Interviewer: The target is the regulatory protein LuxR from Paenibacillus polymyxa, possibly just one domain of it: MLSQEEIKEFEAVQLFMERAFLVAPKLQPTLENLQLVGAICKKIEGIPLAIELAASRMSILTLEQMEERLASLLTLLTAG

The starting antibody Fv, numbered sequentially along each chain, is: VH: EVQLVQSGAEVKKPGASVKVSCKASGYNITFFALYWVRQAPGQGLEWIGEINARWRFTNFNEKFKSRATLTVDTSTSTAYLELSSLRSEDTAVYYCARFSLFHYWGQGTLVTVSS VL: DIQMTQSPSSLSASVGDRVTITCKASQNISNFLAWFQQKPGKAPKGLIRSASTLLSGVPSRFSGSGSGTDFTLTISSLQPEDFATYYCQQNRSTPLTFGQGTKVEIK

Predicted complex (target, then binder):
């Protein structure tokens, strides 16, 4: 289990949080939130465009909802 | 190699402000949160707050929130702690630090508040 | 806020002794615990992160253990350069908080 300091070292997490703060300025970088961001970034394989698109949805989705929707989408895309 | 180099010692009167600098080299200062910690003479360590310049995010120990300001000048790779309305109990060595897989600390800046 | 309590506050030991320092958190912090060493007039130096992971360049005589609320730093064979004050620090949540410190004196 990575600490908040360790999670913050990933460029993908840095980019996600930078873009997320633009649309959700009250977001707090708690351990729980950073772990969710890390999981989201892993699901989209750290691809910068995907990170920017995902983070832009923070105005209407929680991190939990985003992770759940990404898991469902990936299951759909890989089931075929 | 990573280095954090702080400004020199300061002597202040009660009610004044102090601004301590911390120049980072060997890495991009925006890539990691920078922490500020102080240590009063003969006492332990106290976390003041953190800044992430890339996120435009600061967070403070509630004790300091009304009097502390954290900034980063990315063009000079320098972080600043400003503490206002100084009191004698603010006399301490002030450190900047980066905590990660590696721990880096500045050398410390003694701020003495005396009448 | 999460309070960190160290014991003992000070100890005297001889070169070669096994030294044990404990740190107790006021609530469960999992393994989000670091140990620091500070020599007089110097900045602190990181020793251990994540309760038990030695930082690069730290001698193997240092070890950390514990999880949850109870943590231990052990120096298996005290050396003259280990005369210092040791602090634990939780990084589970902000504000980050330190133990009061344990001063290790060589006698």
């Amino acid at each position: 289990m990575l600490s908040q300091e360790e999670i913050k070292e990933f460029e993908a997490v840095q980019l996600f949080m930078e873009r997320a703060f633009l649309v959700a300025p009250k977001l707090q970088p708690t351990l729980e939130n950073l772990q969710l961001v890390g999981a989201i970034c892993k699901k989209i394989e750290g691809i910068p465009l995907a990170i920017e698109l995902a983070a832009s949805r923070m105005s209407i989705l929680t991190l939990e909802q985003m992770e759940e929707r990404l898991a469902s989408l990936l299951t759909l895309l890989t089931a075929g | 190699e990573v280095q954090l180099v702080q400004s020199g010692a300061e002597v202040k009167k009660p009610g004044a402000s102090v601004k301590v600098s911390c120049k980072a080299s060997g890495y991009n200062i925006t890539f990691f949160a920078l922490y500020w910690v102080r240590q009063a003479p003969g006492q332990g360590l106290e976390w003041i707050g953190e800044i992430n310049a890339r996120w435009r995010f600061t967070n403070f120990n509630e004790k300091f929130k009304s009097r502390a300001t954290l900034t980063v000048d990315t063009s000079t790779s320098t972080a600043y702690l400003e503490l206002s309305s100084l009191r004698s109990e603010d006399t301490a060595v002030y450190y900047c630090a980066r905590f990660s897989l590696f721990h880096y600390w500045g050398q410390g800046t003694l701020v003495t508040v005396s009448s | 806020d999460i309070q960190m309590t160290q014991s003992p506050s000070s100890l005297s030991a001889s070169v070669g002794d096994r030294v044990t320092i404990t740190c107790k958190a006021s609530q469960n912090i999992s393994n989000f615990l670091a140990w620091f060493q500070q020599k007089p007039g110097k900045a602190p130096k990181g020793l251990i992160r994540s309760a038990s992971t030695l930082l690069s360049g730290v001698p193997s005589r240092f070890s950390g253990s514990g999880s949850g609320t109870d943590f231990t730093l052990t120096i298996s064979s005290l050396q003259p350069e280990d005369f210092a004050t040791y602090y634990c620090q939780q990084n589970r949540s902000t504000p980050l908080t330190f133990g009061q410190g344990t001063k290790v004196e060589i006698k």

How does it sit?

Designer: All structures and binding effects here are computed predictions, not measurements. The Fv sits on a glutamate-rich, largely helical surface. In CDR-H2, VH W55 lies against target K8, Q14, M17, E18, F21 and P29, while VH E50 forms a salt bridge with target K8. CDR-H3 meets target E6 and E9, and VL covers the target's N-terminus and its L31 and E32.

Interviewer: The first step is VH S100E with VL F32L/R92K. How does it compare with the start?

Designer: It is predicted to bind far worse. In CDR-H3, VH S100 hydrogen-bonds to target E9, whereas glutamate puts like charges together. VL L32 loses the phenylalanine's contact with target L31, and VL K92 loses the arginine's salt bridge to target E32. A new bridge from VH R98 to target E9 apparently cannot compensate.

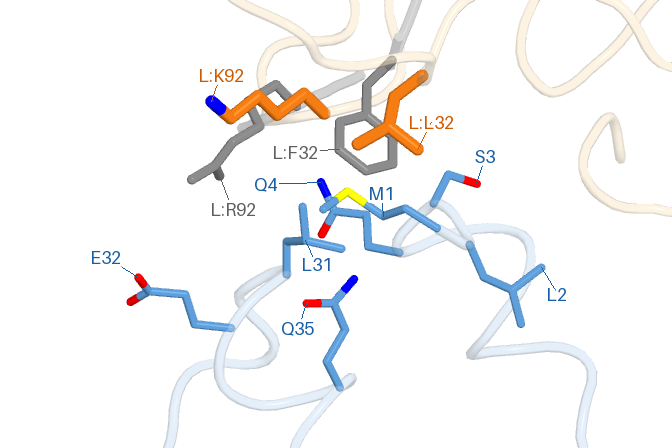
VL F32L/R92K near target M1, S3, L31 and E32, with old side chains gray, new ones orange and target residues blue. Here and below, any dashes link polar atoms that lie close in one sampled model; the text counts only contacts that most of the models share.

Interviewer: What is the expected outcome of VH F31Y/F57P?

Designer: Much weaker binding is predicted, and the model finds no reliable placement. In the parent sequence, VH F31 in CDR-H1 bonds to target Q14 through its backbone, which tyrosine could also do. I suspect proline more, since it removes the ring resting on target F21 and P29 and constrains CDR-H2.

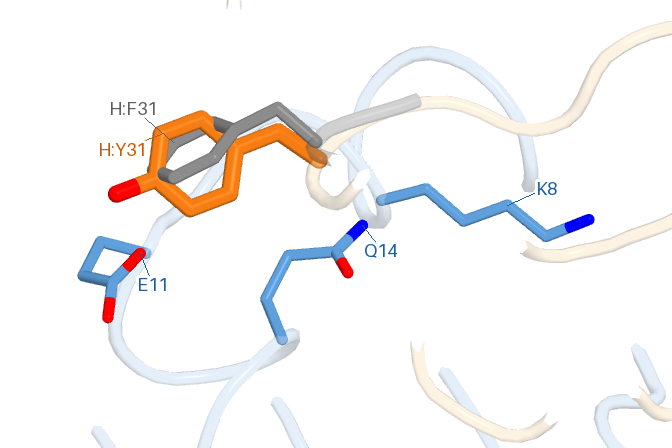
VH F31Y, overlaid on the parent pose, with target K8, E11 and Q14.

Interviewer: How does VH Y35H/F57S alter recognition?

Designer: Predicted recognition worsens sharply, again without a dependable pose. VH Y35 only grazes target E5 and K8 in the parent sequence. Serine, like proline, strips the ring from VH 57, suggesting that this hydrophobic patch needs covering, though the histidine may also matter.

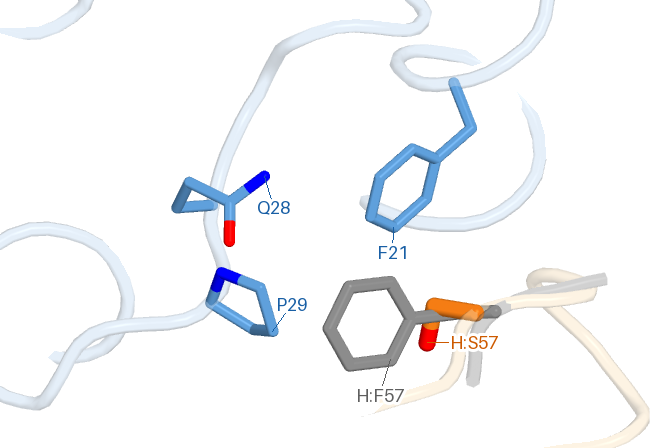
VH F57S, overlaid on the parent pose, with target F21, Q28 and P29.

Interviewer: How does VH R54Y with VL N91Y compare with the parent sequence?

Designer: It is predicted to bind far worse, in a different pose. In CDR-H2, VH R54 pairs with target E11 and E18; neutral tyrosine instead contacts target F10 and Q14. In CDR-L3, VL N91 hydrogen-bonds to target Q4 and E5, while its replacement ends up against target Q35. Either loss could dislodge the Fv.

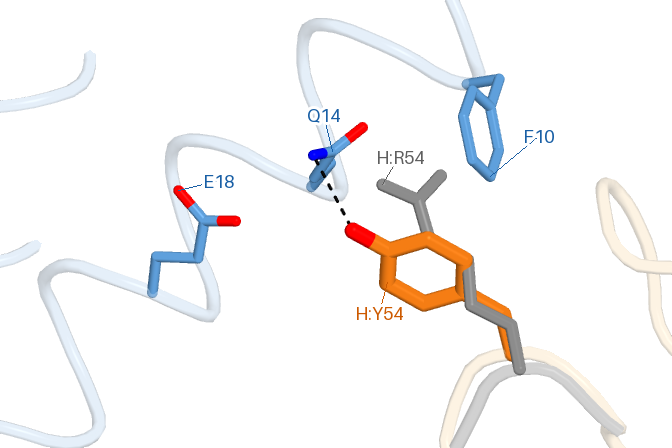
VH R54Y with target F10, Q14 and E18, the parent binder overlaid on the new pose.

Interviewer: What should we expect from VH L101T with VL T94Q?

Designer: Improved binding is expected, so this becomes the parent sequence. Threonine gives up the leucine's packing on target E6 and E9 but keeps the backbone bond to E9 and adds one from its side chain. A hydroxyl plausibly suits this acidic spot. VL Q94 newly brushes target Q4 and may share the credit.

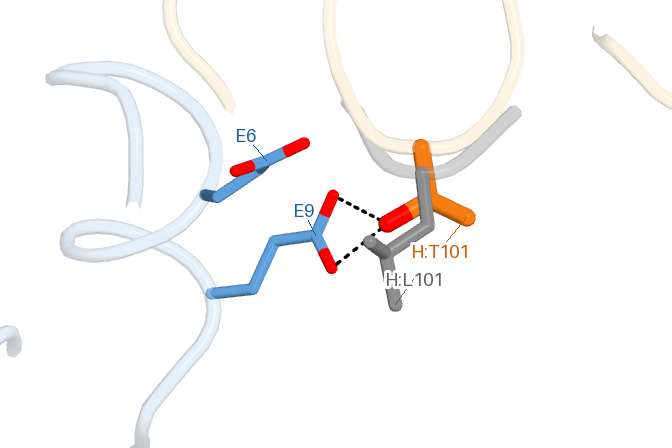
VH L101T with target E6 and E9.

Interviewer: What does VH N52G/S100R/T101S do to recognition?

Designer: It worsens greatly in the prediction, with no trustworthy pose. VH S100 and T101 both hydrogen-bond to target E9 in the parent sequence. Arginine offers a complementary charge but may be too bulky there. Glycine, replacing an asparagine that skims target Q14, could also loosen CDR-H2.

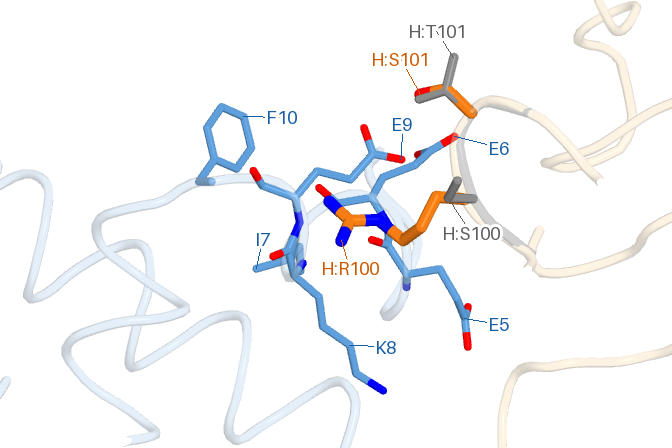
VH S100R/T101S, overlaid on the parent pose, with target E5, E6, K8 and E9.

Interviewer: How does VH F57Y/S100G with VL F32Y measure up?

Designer: It is predicted to bind better, and all these mutations carry forward. VH Y57 keeps a ring on target F21 and P29. In CDR-L1, VL Y32 loses contact with target L2 but still covers M1, S3 and L31, and gains a hydrogen bond to target Q35. VH G100 gives up the serine's bond to target E9. VL N91 gains packing on target E5, while VH Y35 loses a bond to it. The Q35 bond is an attractive explanation, but it isn't isolated.

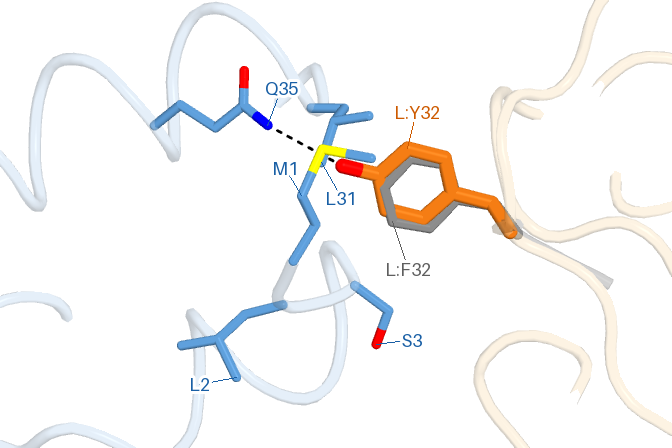
VL F32Y with target M1, L2, S3, L31 and Q35.

Interviewer: What is the likely result of VH T101I with VL N91Y?

Designer: The model predicts much weaker binding, with no settled pose. Isoleucine removes the hydroxyl that bonds to target E9, and tyrosine replaces the small amide that bonds to target E5. The starting design accommodates leucine at VH 101, so I lean toward crowding at VL 91 as the cause.

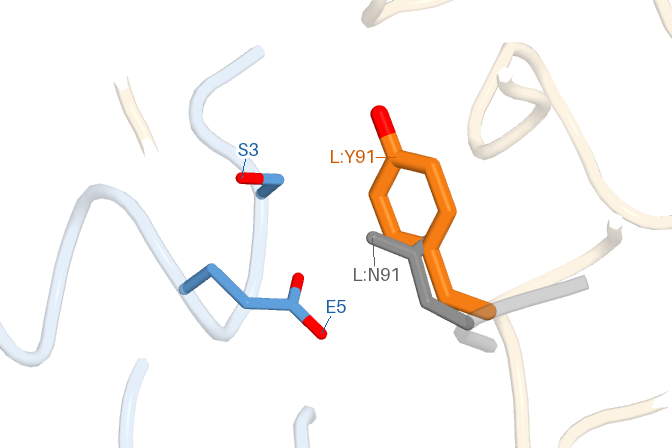
VL N91Y with target S3 and E5.

Interviewer: How does recognition respond to VH Y35L/G100A?

Designer: The model has it worsening greatly. In this parent sequence, VH Y35 rests against target E5 and hydrogen-bonds to target K8; leucine makes no lasting contact. VH A100 presses on target E9, which glycine only skims. Since the larger serine fits there earlier, the missing tyrosine seems the likelier problem.

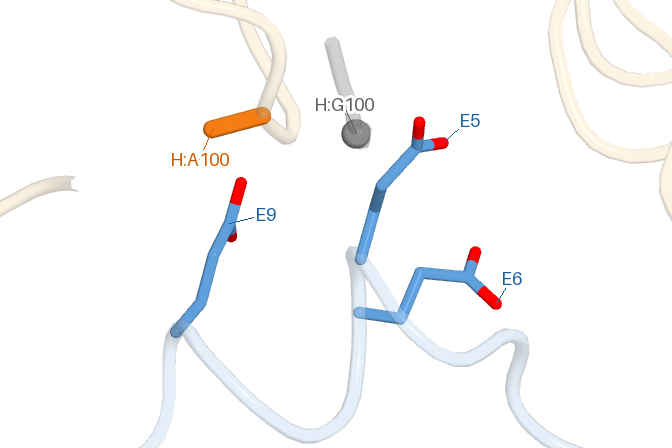
VH G100A with target E5, E6 and E9.

Interviewer: Where does VH Y57R with VL N91L stand against the parent sequence?

Designer: It is predicted to bind far worse, and its placement is uncertain. Arginine puts a charge where a ring covers target F21 and P29. Leucine is close to asparagine in size but cannot hydrogen-bond to target E5 through its side chain. Either mismatch could be responsible.

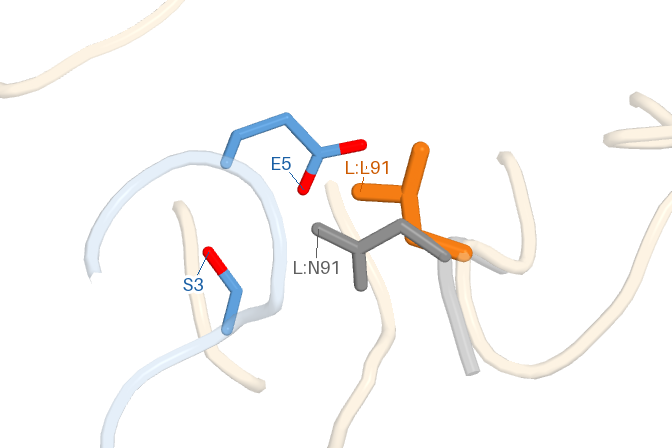
VL N91L, overlaid on the parent pose, with target S3 and E5.

Interviewer: What outcome is expected for VH Y35V with VL S93F?

Designer: Diminished binding is predicted, with a shifted pose. Valine loses the tyrosine's hold on target E5 and K8 and merely brushes target L31. VL S93 lightly touches target Q4, while phenylalanine finds no steady partner. This again suggests that VH 35 needs tyrosine's reach and hydroxyl.

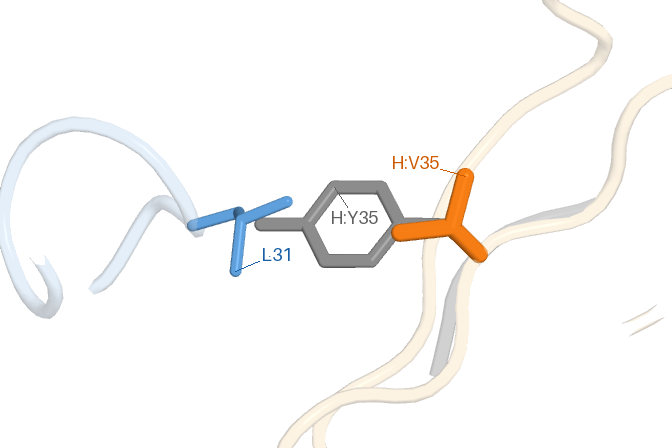
VH Y35V with target L31, the parent binder overlaid on the new pose.

Interviewer: How does VH R54K with VL Q94S affect recognition?

Designer: Predicted recognition worsens. Lysine keeps the charge and still lies against target E18, but the salt bridges to target E11 and E18 disappear. Arginine's broad guanidinium group probably spans those carboxylates better. Serine also loses the light contacts of VL Q94 with target Q4 and K8.

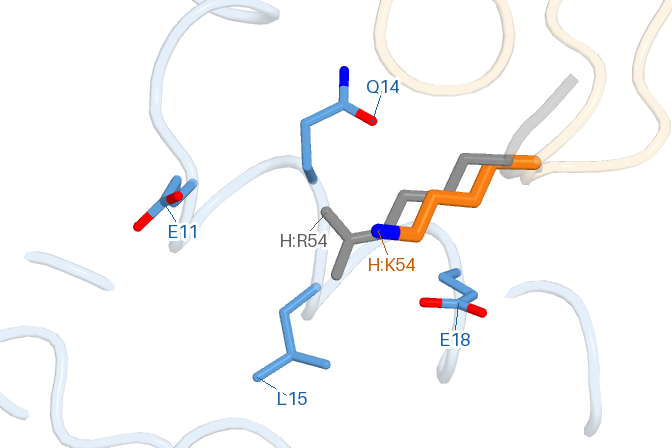
VH R54K with target E11, Q14, L15 and E18.

Interviewer: How does VL R49K/L96F compare?

Designer: It is predicted to bind comparably, so the parent sequence stays. At framework position VL 49, lysine preserves arginine's packing and salt bridge with target E6. VL F96 packs against target Q4 and E5, which leucine hardly reaches, but VL N91 loses its backbone bond to Q4 and its packing on E5. These changes may cancel.

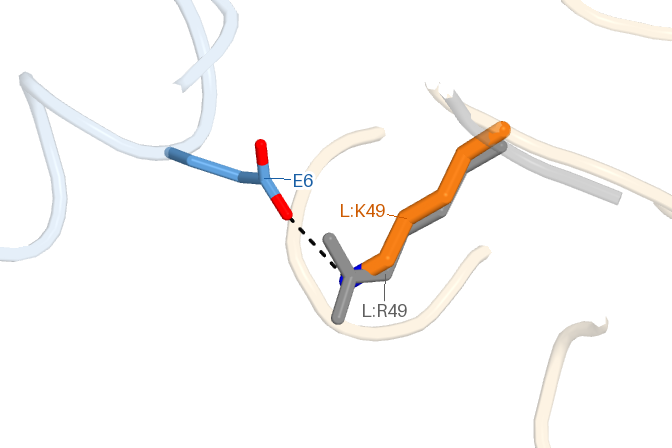
VL R49K with target E6.

Interviewer: What is the expectation for VH F31T/F102Q with VL N31S?

Designer: Binding is expected to stay about the same, and nothing is carried forward. VH 31 keeps its backbone bond to target Q14, which doesn't need a ring. VH 102 has no stable target contact either way, and VL 31 loses only a faint touch on target M1. VH Y35 gains a bond to target E5 and VH T101 packs on target E9, without evident benefit.

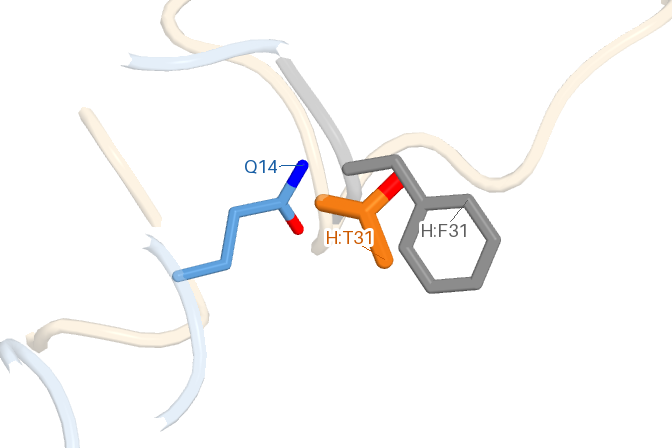
VH F31T with target Q14.

Interviewer: Does VH F32Y/T101A alter recognition?

Designer: In the prediction it is essentially unchanged, and the parent sequence stays. Either ring at VH 32, in CDR-H1, lies against target E9. Alanine loses the threonine's side-chain bond to E9 but keeps the backbone one. That tempers my earlier reading: the hydroxyl looks dispensable, and small size may count for more.

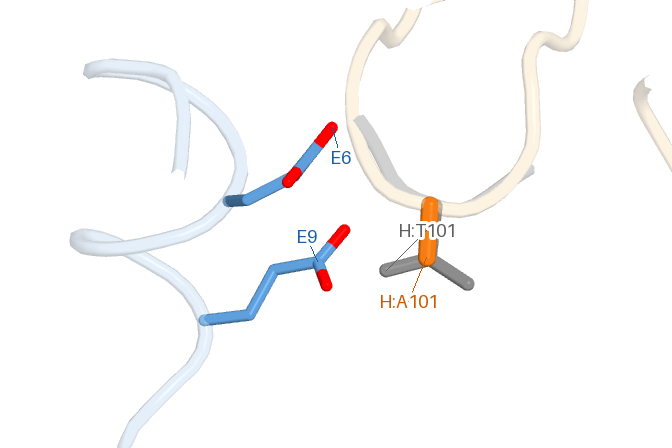
VH T101A with target E6 and E9.

Interviewer: How does VH F32R/G100S with VL N91T fare against the parent sequence?

Designer: It is predicted to bind worse. VH R32 gains a salt bridge to target E9 and VH S100 a hydrogen bond, but VH T101 loses its side-chain bond there. VL T91 keeps the backbone bond to target Q4 while losing the asparagine's contacts with target E5. VH Y35 switches its bond from target K8 to E5, and VL R49 loses packing on target E6. New partners for E9 seem not to offset the losses.

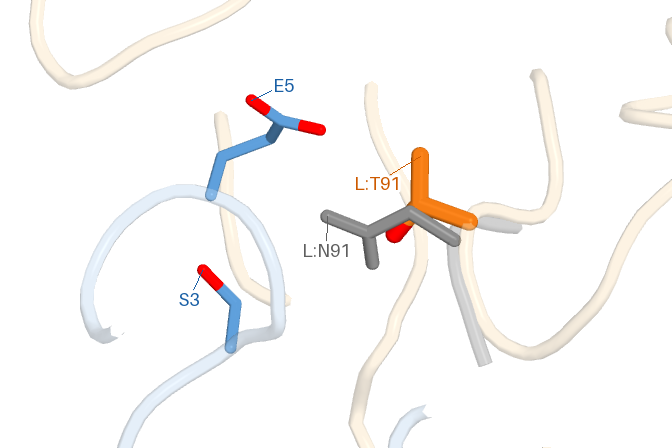
VL N91T with target S3 and E5.

Interviewer: What is the expected outcome of VH F31T/N52I?

Designer: Improved binding is predicted, and both mutations are kept. VH T31 retains the backbone bond to target Q14. In CDR-H2, where asparagine only skims Q14, VH I52 packs against target K8, plausibly along its hydrocarbon stem. VL Q94 gains a hydrogen bond to target Q4, and VH Y35 trades its bond to K8 for one to target E5. Since VH F31T also appears in a neutral step, isoleucine is the likelier contributor.

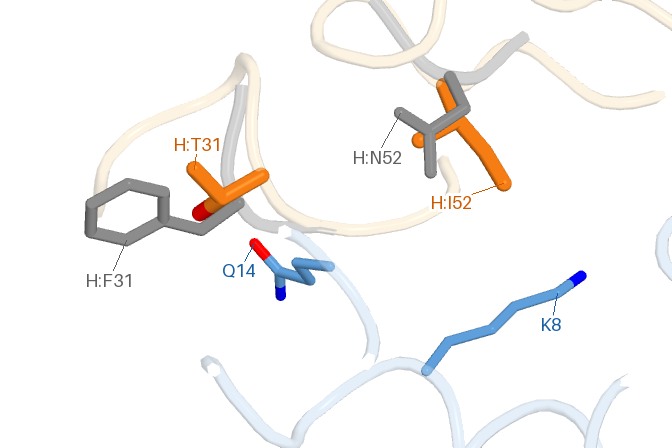
VH F31T/N52I with target K8 and Q14.

Interviewer: Which design is best overall?

Designer: That one, carrying VH F31T/N52I/F57Y/S100G/L101T and VL F32Y/T94Q. It is predicted to bind far better than the start, with a confidently modelled interface. Its sequence is: VH: EVQLVQSGAEVKKPGASVKVSCKASGYNITTFALYWVRQAPGQGLEWIGEIIARWRYTNFNEKFKSRATLTVDTSTSTAYLELSSLRSEDTAVYYCARFGTFHYWGQGTLVTVSS VL: DIQMTQSPSSLSASVGDRVTITCKASQNISNYLAWFQQKPGKAPKGLIRSASTLLSGVPSRFSGSGSGTDFTLTISSLQPEDFATYYCQQNRSQPLTFGQGTKVEIK

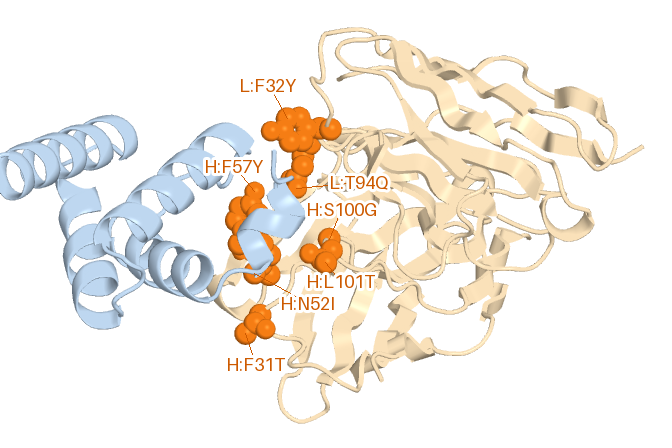
The final complex, with the target pale blue, the binder pale orange and side chains that differ from the start as orange spheres.

Interviewer: So what does this target want from a binder?

Designer: The predictions favor aromatic cover for its hydrophobic patches: VH W55 and Y57 over target F21 and P29, and VL Y32 over target M1 and L31, with its hydroxyl reaching Q35. W55 is never varied, so its case rests on contacts alone.

They favor well-placed charges: arginine at VH 54 for target E11 and E18, arginine at VL 92 for target E32, and arginine or lysine at VL 49 for target E6. Target K8 pairs with VH E50 and packs against VH I52.

Around target Q4 and E5, they favor hydrogen bonding from VH Y35, VL N91 and VL Q94. Beside target E9, they favor a ring at VH 32, glycine at VH 100 and a small residue at VH 101, whose backbone makes the bond. VH 31 also works through its backbone.

They disfavor removing the ring at VH 35 or 57, replacing VL N91, and putting a long side chain of either charge at VH 100. Because every step combines mutations, these single-position preferences remain inferences.